# Interface edits in an antibody Fv designed against a Roadblock/LAMTOR2 protein

The target was a bacterial Roadblock/LAMTOR2 domain-containing protein.

Target sequence: MIDKIFQISNHVRYVAIYQDGKLQTQAKDGTKGASSSESDKYEELIANPVMLKAASQRGNIDCGGLDFLLIRYGNFFQFILPVSWGHVSVCIDKDAEPIVIGNKVKEFFVNELKFA

Starting Fv, numbered sequentially along each chain: VH: EVQLVESGGGLVQPGGSLRLSCAASGFTFSDYYMNWVRQAPGKGLEWVGQISSETFGSTTHYAESVKGRFTISRDDSKNSLYLQMNSLKTEDTAVYYCAREEPGRYGFDYWGQGTTVTVSS VL: DIVMTQTPLSLSVTPGQPASISCKSSQSLQLPSGTNLLNWVLQKPGQSPQRLIYEASKRASGVPDRFSGSGSGTDFTLKISRVEAEDVGVYYCMQLVKGFTFGQGTKLEIK

The two are predicted to dock like this:
């Protein structure tokens, strides 16, 4: 599953899948820090769920709900897709087209749910 | 310009086999999920099956009415989608369309002209 | 399986008048995000189907603004504010939450 997301583009740096309370992460080749593991846990277990909930609540008022989050950090884009069992997070190089990549990620996971 | 052209329809007896083709042009075929949809004479539209992009493993799904008899495949080097139909029944008589699935907007944004399959004794 | 029910099955409209088509699903078509996975598709006489509306209310590229979709969950409506001769055909709703299922179709005619 994570391997397929990396195949979407060479610009994908990092993928996280948070499913039913369990976190799976993978970084692009050569990235293997314990510090990366600690910030990944904070990001995916605390920061991203809080942002997703807030945006979903705001979107439900009069914006047609939340589709996805896209965050431009100084060094990269983070694309965050809420799904029924958790969320998917994809970090994308800052010189890429994050919406194009994000739409392919979204199609894959929505289709997996469609035939689950 | 996006084009989808079905071919291979014809008259076949019950229990027979037939292979449909859909030639794609005007887009990067390997990036798209593709679908078959059929329409029996004087009836509505019925989804037949789907194949995912090569990136996502060319995974197939089928309507229950055709599962085990029909097989969807793709050849991205030829920009072509296929439907192998085996053990054909009279209720498989229909116009068969190929349809492109649009990423991020959900649904079929381009349809071919259709090819007619007639299954009769 | 999700059952899609359209009403009416046939509709005859004077040019320039509005038209309304209902589509009901046996299960909610709303994702947890709030997105409704409901399409409207038109098949004109002798032509292939074409997408009109996606996500219940969003017009596909090139679709005139006289077409509008609304609704959520299980109840959806397609409206044509002023019917034109070129709008003749069969209108289908389609769910895409669990597999793909079309409604029975609504035939629109000019009287």
């Amino acid at each position: 599953m994570i391997d397929k997301i990396f195949q979407i583009s060479n610009h994908v740096r990092y993928v996280a899948i948070y499913q039913d309370g369990k976190l799976q992460t993978q970084a692009k080749d050569g990235t293997k820090g314990a510090s990366s593991s600690e910030s990944d846990k904070y990001e995916e277990l605390i920061a991203n769920p809080v942002m997703l909930k807030a945006a979903s609540q705001r979107g439900n008022i009069d914006c047609g709900g939340l589709d996805f989050l896209l965050i431009r950090y100084g060094n990269f884009f983070q694309f965050i897709l809420p799904v029924s069992w958790g969320h998917v997070s994809v970090c994308i190089d800052k010189d890429a087209e994050p919406i194009v990549i994000g739409n392919k990620v979204k199609e894959f996971f929505v289709n997996e749910l469609k035939f689950a | 310009e996006v084009q989808l052209v079905e071919s291979g329809g014809g008259l076949v007896q019950p229990g027979g086999s037939l292979r449909l083709s859909c030639a794609a042009s005007g887009f990067t075929f390997s990036d798209y999920y593709m679908n078959w949809v059929r329409q029996a004479p004087g009836k509505g539209l019925e989804w037949v099956g789907q194949i995912s992009s090569e990136t996502f493993g060319s995974t197939t799904h089928y309507a229950e009415s055709v599962k085990g008899r029909f097989t969807i495949s793709r050849d991205d080097s030829k920009n072509s989608l296929y439907l192998q139909m085996n053990s054909l029944k009279t209720e498989d008589t229909a116009v068969y369309y190929c349809a492109r699935e649009e990423p991020g907007r959900y649904g079929f944004d381009y349809w071919g002209q259709g090819t007619t399959v007639t299954v009769s004794s | 399986d999700i059952v899609m029910t359209q009403t009416p099955l046939s509709l005859s409209v004077t040019p320039g008048q509005p038209a309304s088509i209902s589509c009901k699903s046996s299960q909610s078509l709303q994702l947890p995000s709030g997105t409704n996975l409901l399409n409207w598709v038109l098949q004109k006489p002798g032509q292939s189907p074409q997408r009109l509306i996606y996500e219940a209310s969003k017009r596909a590229s090139g679709v005139p603004d006289r077409f509008s979709g609304s609704g959520s969950g299980t109840d959806f409506t397609l409206k044509i504010s002023r019917v034109e001769a070129e709008d003749v055909g069969v209108y289908y709703c389609m769910q895409l939450v669990k597999g793909f299922t079309f409604g029975q179709g609504t035939k629109l005619e000019i009287k």

All structures and binding effects described here were predicted computationally rather than measured.

## Heavy T55F and heavy P103F

The starting Fv served as the first template. Phenylalanine replaced heavy T55 (CDR-H2), which rested against target Q7, and heavy P103 (CDR-H3), which lay against target E107. The mutant was predicted to perform far worse than the template. No reliable binding pose emerged, although the rings may have been too bulky, or the loss of proline may have loosened CDR-H3.

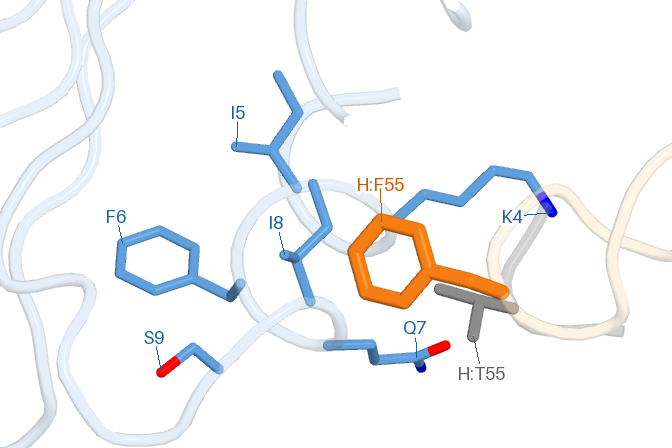
Heavy T55F overlaid on the template pose near target Q7 and I8, with the old side chain gray, the new one orange and target residues blue. Throughout, dashed lines are the polar contacts of just the one model drawn; the text goes by what most predictions agree on, which may be fewer bonds.

## Heavy F56Y and heavy P103F

Heavy F56 (CDR-H2), nestled against target K4, I8 and F108, became tyrosine alongside heavy P103F. With these edits, predicted affinity fell sharply, and the complex could not be modelled with confidence. A hydroxyl may suit this largely nonpolar patch poorly, but heavy P103F could equally have been responsible.

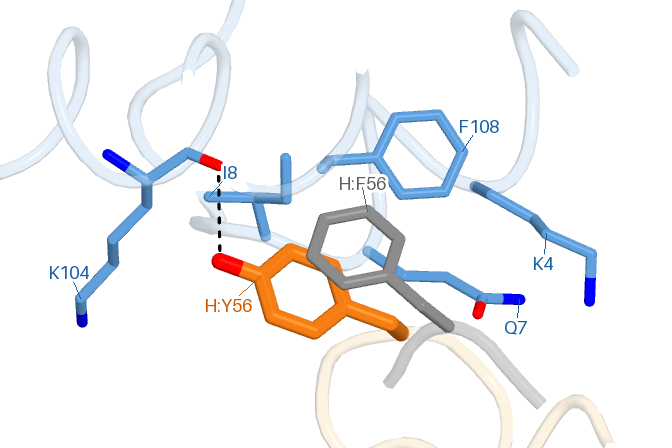
Heavy F56Y with target K4, I8 and F108.

## Light L96D and light G99Y

Light L96 and G99 (CDR-L3), both hydrogen-bonded through their backbones to target K114, became aspartate and tyrosine, respectively. In terms of predicted binding, this was a large step backward. The pose was uncertain, but a ring in place of glycine might have obstructed the close approach of the two backbones.

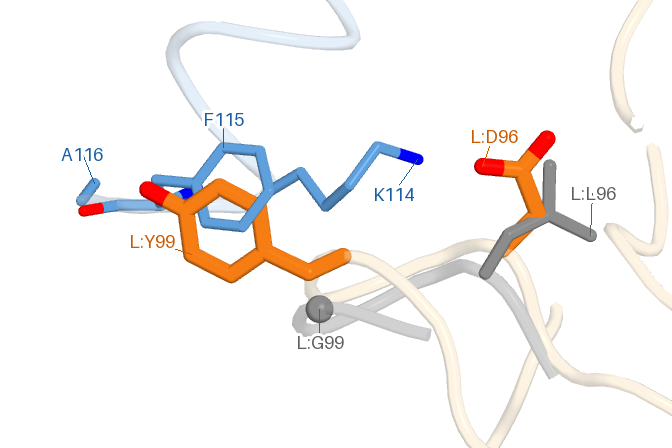
Light L96D and G99Y overlaid on the template pose near target K114 and F115.

## Heavy F56Q and heavy Y106E

Glutamine replaced heavy F56 on the target I8 and F108 patch, and glutamate replaced heavy Y106 (CDR-H3), which contacted target K106 and V110. The mutant performed worse than the template in the prediction. It could not be placed reliably, so lost aromatic packing was only a plausible explanation.

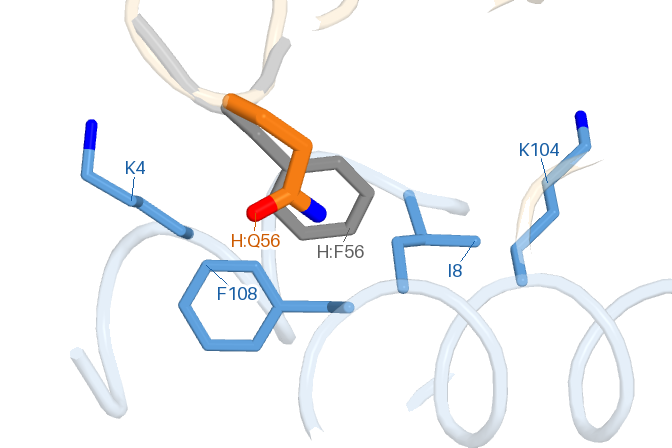
Heavy F56Q superposed on the template pose beside target I8 and F108.

## Heavy Y33H and heavy Q50L

Heavy Y33 (CDR-H1), lying against target E107 and N111, became histidine. Heavy Q50 (CDR-H2), which hydrogen-bonded to target N111 and contacted F115, became leucine. Computed affinity dropped steeply, and no dependable pose was found. Leucine cannot form a side-chain hydrogen bond, which may have contributed.

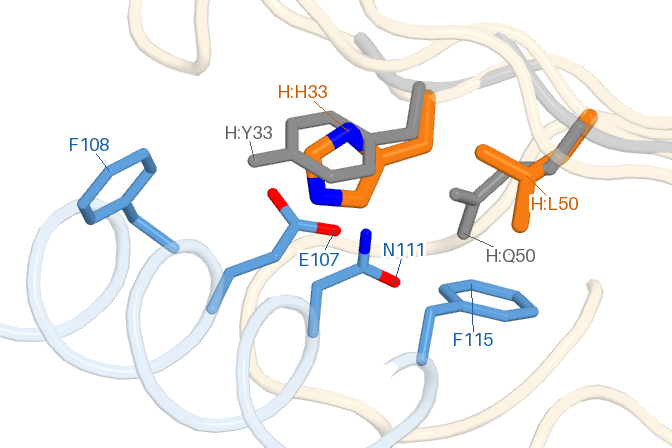
Heavy Y33H and Q50L overlaid on the template pose near target E107, N111 and F115.

## Heavy E101S and light G34I

Serine replaced heavy E101 (CDR-H3), which sat near the like-charged target E107, and isoleucine replaced light G34 (CDR-L1), which grazed target G64. For modelled binding, the pair was a major setback. Without a trustworthy pose, contacts could not explain the loss, and any benefit from easing charge repulsion went unseen.

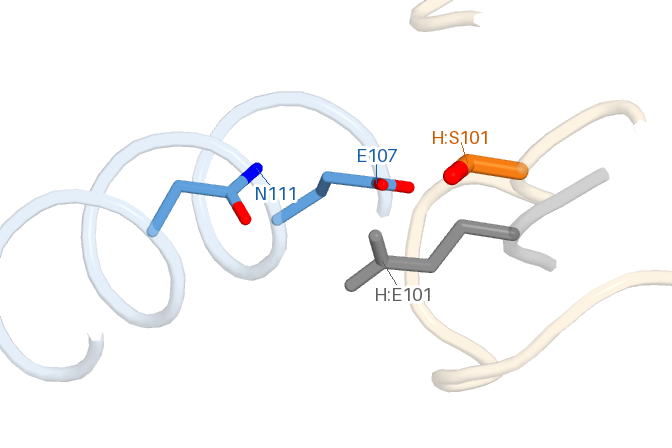
Heavy E101S with target E107 and N111.

## Heavy T55I and light G34K

Heavy T55, against target Q7, became isoleucine, and light G34, at the edge of target G64, became lysine. The mutant was predicted to perform better against the target and became the template.

Heavy I55 now met target I8, while light K34 lay along target G64 and G65. The salt bridge from heavy D31 to target K104 disappeared, as did packing of heavy Y33 on target E107 and heavy F56 on target K4. Nonpolar contact between the isoleucines, lysine's reach to the glycine loop, or both probably outweighed these losses.

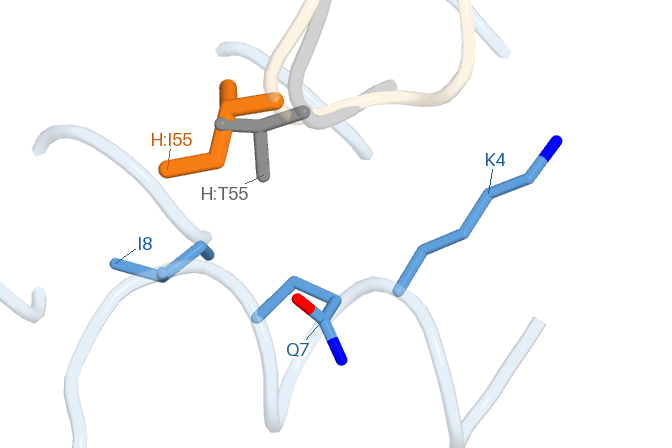
Heavy T55I with target K4, Q7 and I8.

## Light P32D and light V97R

Light P32 (CDR-L1), now brushing target L66 and P82, became aspartate. Light V97 (CDR-L3), marginally touching target L113 and K114, became arginine. With these edits, predicted affinity fell.

Light D32 found no stable partner, and light R97 remained peripheral. Heavy Y106 lost contact with target V110, and heavy R105 approached the like-charged target K106. The added charges apparently offered nothing to offset these changes.

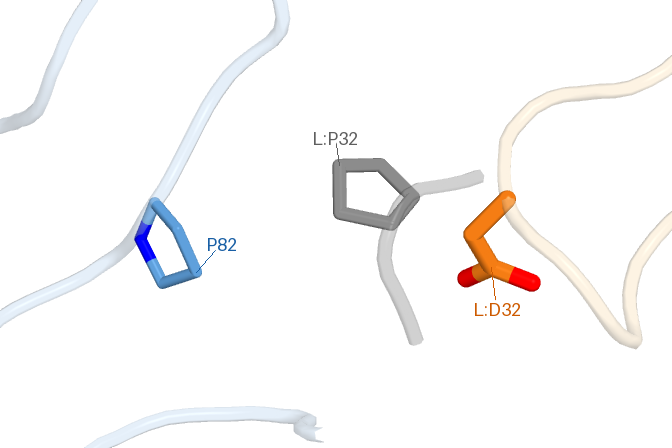
Light P32D beside target P82.

## Heavy P103F and light K34G

Heavy P103, by now only skimming target E107, became phenylalanine, while light K34, against target G64 and G65, reverted to glycine. In predicted binding, this was a large step back from the template. The ring scarcely reached target E107, and the glycine made no persistent contact. Losing the lysine's packing may have mattered, but its effect was not separated from that of heavy P103F.

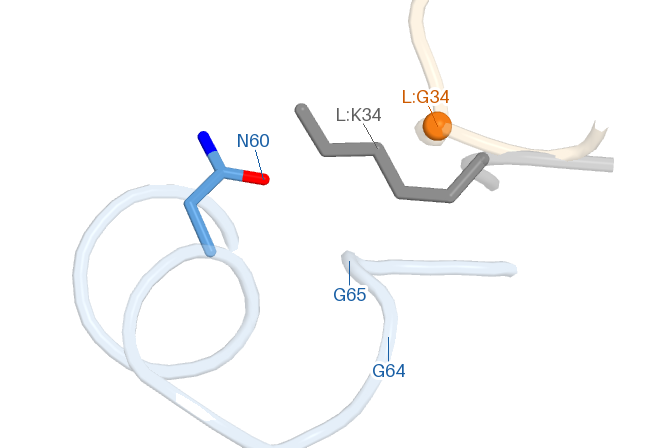
Light K34G with target N60, G64 and G65.

## Light P32L and light L96F

Leucine replaced light P32, loosely adjacent to target L66 and P82, and phenylalanine replaced light L96, whose backbone hydrogen-bonded to target K114. The mutant was computed to perform worse than the template.

Light L32 engaged target P82 and V83, and heavy E101 gained a salt bridge to target K114. Light F96 leaned on that lysine but lacked the backbone hydrogen bond, which may have been worth more than the added contacts.

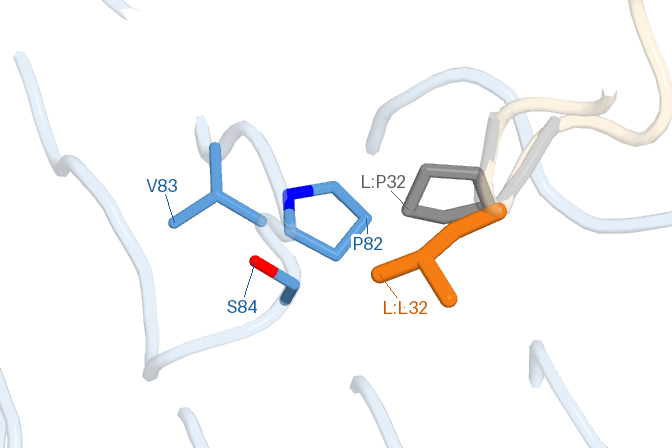
Light P32L with target P82, V83 and S84.

## Heavy Y33D and light V97R

Heavy Y33, resting on target N111, became aspartate, and light V97, at the fringe of target L113 and K114, became arginine. Expected affinity fell greatly, and the binding mode was unresolved. Exchanging a ring for a negative charge near target E107 was a possible cause, though the arginine could not be excluded.

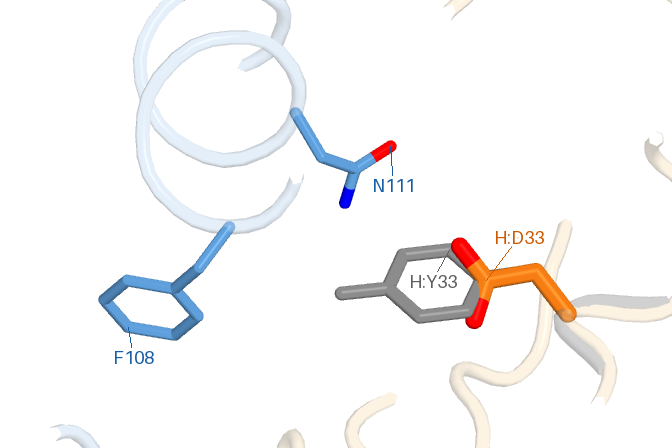
Heavy Y33D superposed on the template pose near target F108 and N111.

## Heavy Y32F and heavy F56N

Heavy Y32 (CDR-H1), which had no consistent target contact, became phenylalanine, and heavy F56, against target I8 and F108, became asparagine. For predicted binding, the edits were a substantial loss.

Heavy N56 retained target F108 but not I8. Also lost were the packing of heavy Y106 on target V110, that of light K34 on target G65, and the light L96 hydrogen bond. Heavy R105 neared the similarly charged target K106. A new hydrogen bond (heavy H61 to target E112) and salt bridge (heavy E101 to target K114) evidently did not compensate. The small polar residue may have seated CDR-H2 less securely.

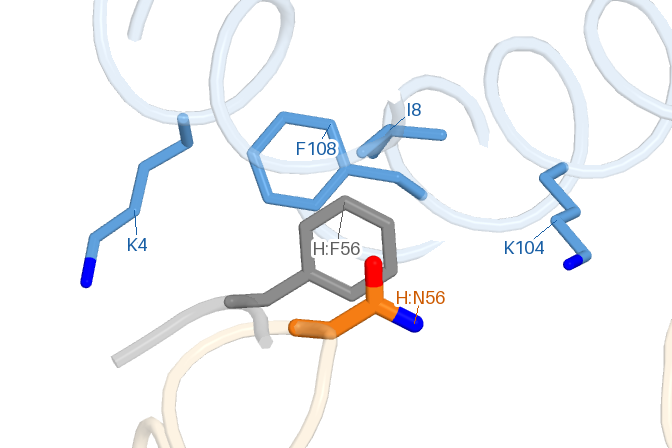
Heavy F56N with target I8, K104 and F108.

## Heavy F56Y and heavy P103F, repeated

This pair was retested on the template carrying heavy I55 and light K34, where heavy F56 contacted target I8 and F108 and heavy P103 grazed target E107. The mutant was again predicted to perform far worse and had no credible pose. Every mutant containing heavy P103F had fared very poorly, which cast suspicion on that edit without isolating it.

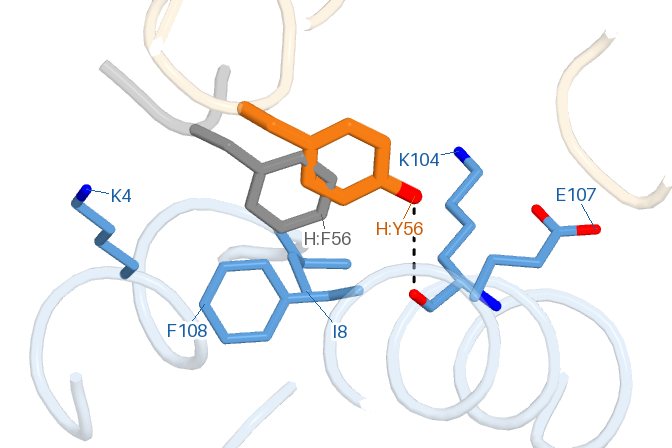
Heavy F56Y with target I8, K104, E107 and F108.

## Heavy G104I and light P32L

Heavy G104 (CDR-H3), whose backbone hydrogen-bonded to target E107 in the template, became isoleucine. Light P32, in glancing contact with target L66 and P82, became leucine. With these edits, predicted affinity rose, and the mutant became the template.

Heavy I104 traded the hydrogen bond for packing against target N103, and light L32 settled on target V83. Heavy Y33 and P103 regained packing on target E107, and heavy F56 reached target K104. The larger aliphatic side chains probably improved the fit. Light P32L had also appeared in a less favorable mutant, suggesting that its partner edit mattered.

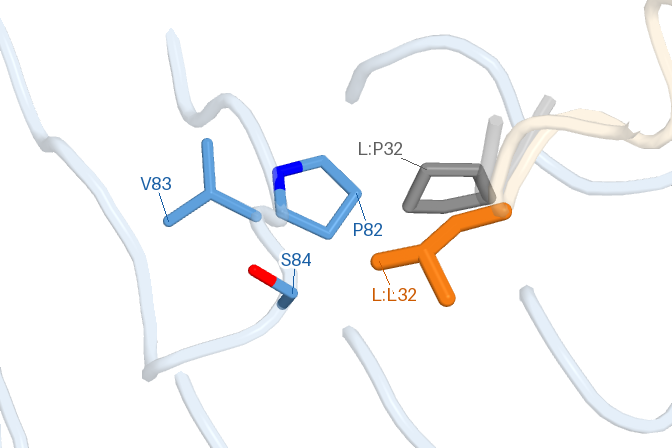
Light P32L beside target P82, V83 and S84.

## Light L32F and light G99E

Phenylalanine replaced light L32 on target V83, and glutamate replaced light G99, which shared a backbone hydrogen bond with target K114. In terms of modelled binding, this was a large step backward.

Light F32 spread over target S56, P82 and V83, and heavy I55 picked up target Q7. However, light E99 lost the hydrogen bond and lay against target F115, which light F100 no longer engaged. Disruption around target K114 and F115 was the likelier cause, although the edits were not separated.

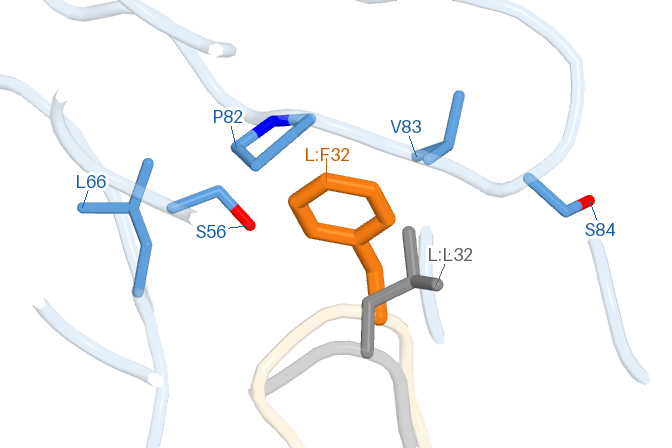
Light L32F with target S56, P82 and V83.

## Heavy F56L and heavy I104F

Heavy F56, which contacted target I8, K104 and F108 and made a backbone hydrogen bond to target K4, became leucine. Heavy I104, against target N103, became phenylalanine. The mutant was predicted to perform far worse than the template. Its pose was too uncertain to interpret, but the result suggested that shape mattered beyond hydrophobicity at one or both sites.

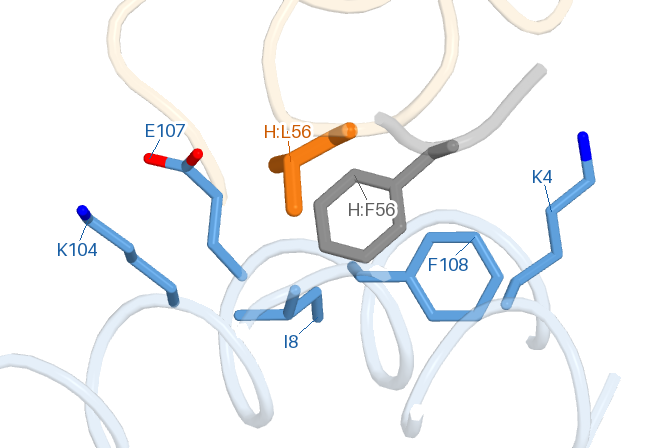
Heavy F56L with target K4, I8, K104 and F108.

## Light S33T and light V97W

Light S33 (CDR-L1), against target D67, became threonine, and light V97, just touching target L113 and K114, became tryptophan. With these edits, computed affinity fell sharply.

Light T33 contacted target L66 and D67, light W97 only brushed target K114, and heavy F56 lost its hydrogen bond to target K4. These modest changes did not readily explain so large a decline.

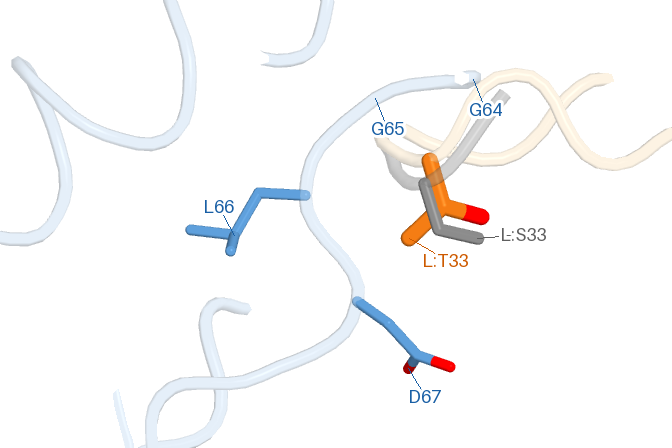
Light S33T with target G64, G65, L66 and D67.

## Final design

The best design combined heavy T55I and G104I with light P32L and G34K. It was predicted to bind far better than the starting Fv, and its interface was modelled with moderate confidence.

Final Fv: VH: EVQLVESGGGLVQPGGSLRLSCAASGFTFSDYYMNWVRQAPGKGLEWVGQISSEIFGSTTHYAESVKGRFTISRDDSKNSLYLQMNSLKTEDTAVYYCAREEPIRYGFDYWGQGTTVTVSS VL: DIVMTQTPLSLSVTPGQPASISCKSSQSLQLLSKTNLLNWVLQKPGQSPQRLIYEASKRASGVPDRFSGSGSGTDFTLKISRVEAEDVGVYYCMQLVKGFTFGQGTKLEIK

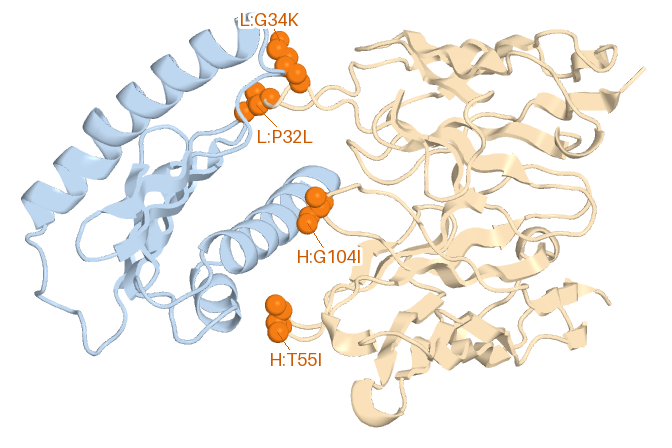
The final complex, with the target pale blue, the binder pale orange and side chains that differ from the start as orange spheres.

## What the predictions favored

Because edits always came in pairs, preferences at single positions remained inferences.

The modelled interface centered on the helical target residues from N103 to F115. Heavy Y33 covered target E107 and N111, heavy Q50 offered an amide to target N111, and heavy Y106 met target V110. The rings of heavy W47, heavy H61 and light F100 gathered around target F115, while the backbones of light L96 and G99 held target K114. Against target I8 and F108, the predictions favored heavy F56, since mutants with tyrosine, glutamine, asparagine or leucine there all fared worse.

Around this core, the predictions favored aliphatic packing: isoleucine at heavy 55 against target I8, isoleucine at heavy 104 against target N103, leucine at light 32 against target V83, and the long lysine chain at light 34 beside target G64.

They disfavored mutants that replaced heavy Y33, put phenylalanine at heavy 103, gave light 99 a side chain, altered light L96 or enlarged light V97. Extra contacts, even salt bridges, did not improve predicted binding when a backbone hydrogen bond to target K114 was lost.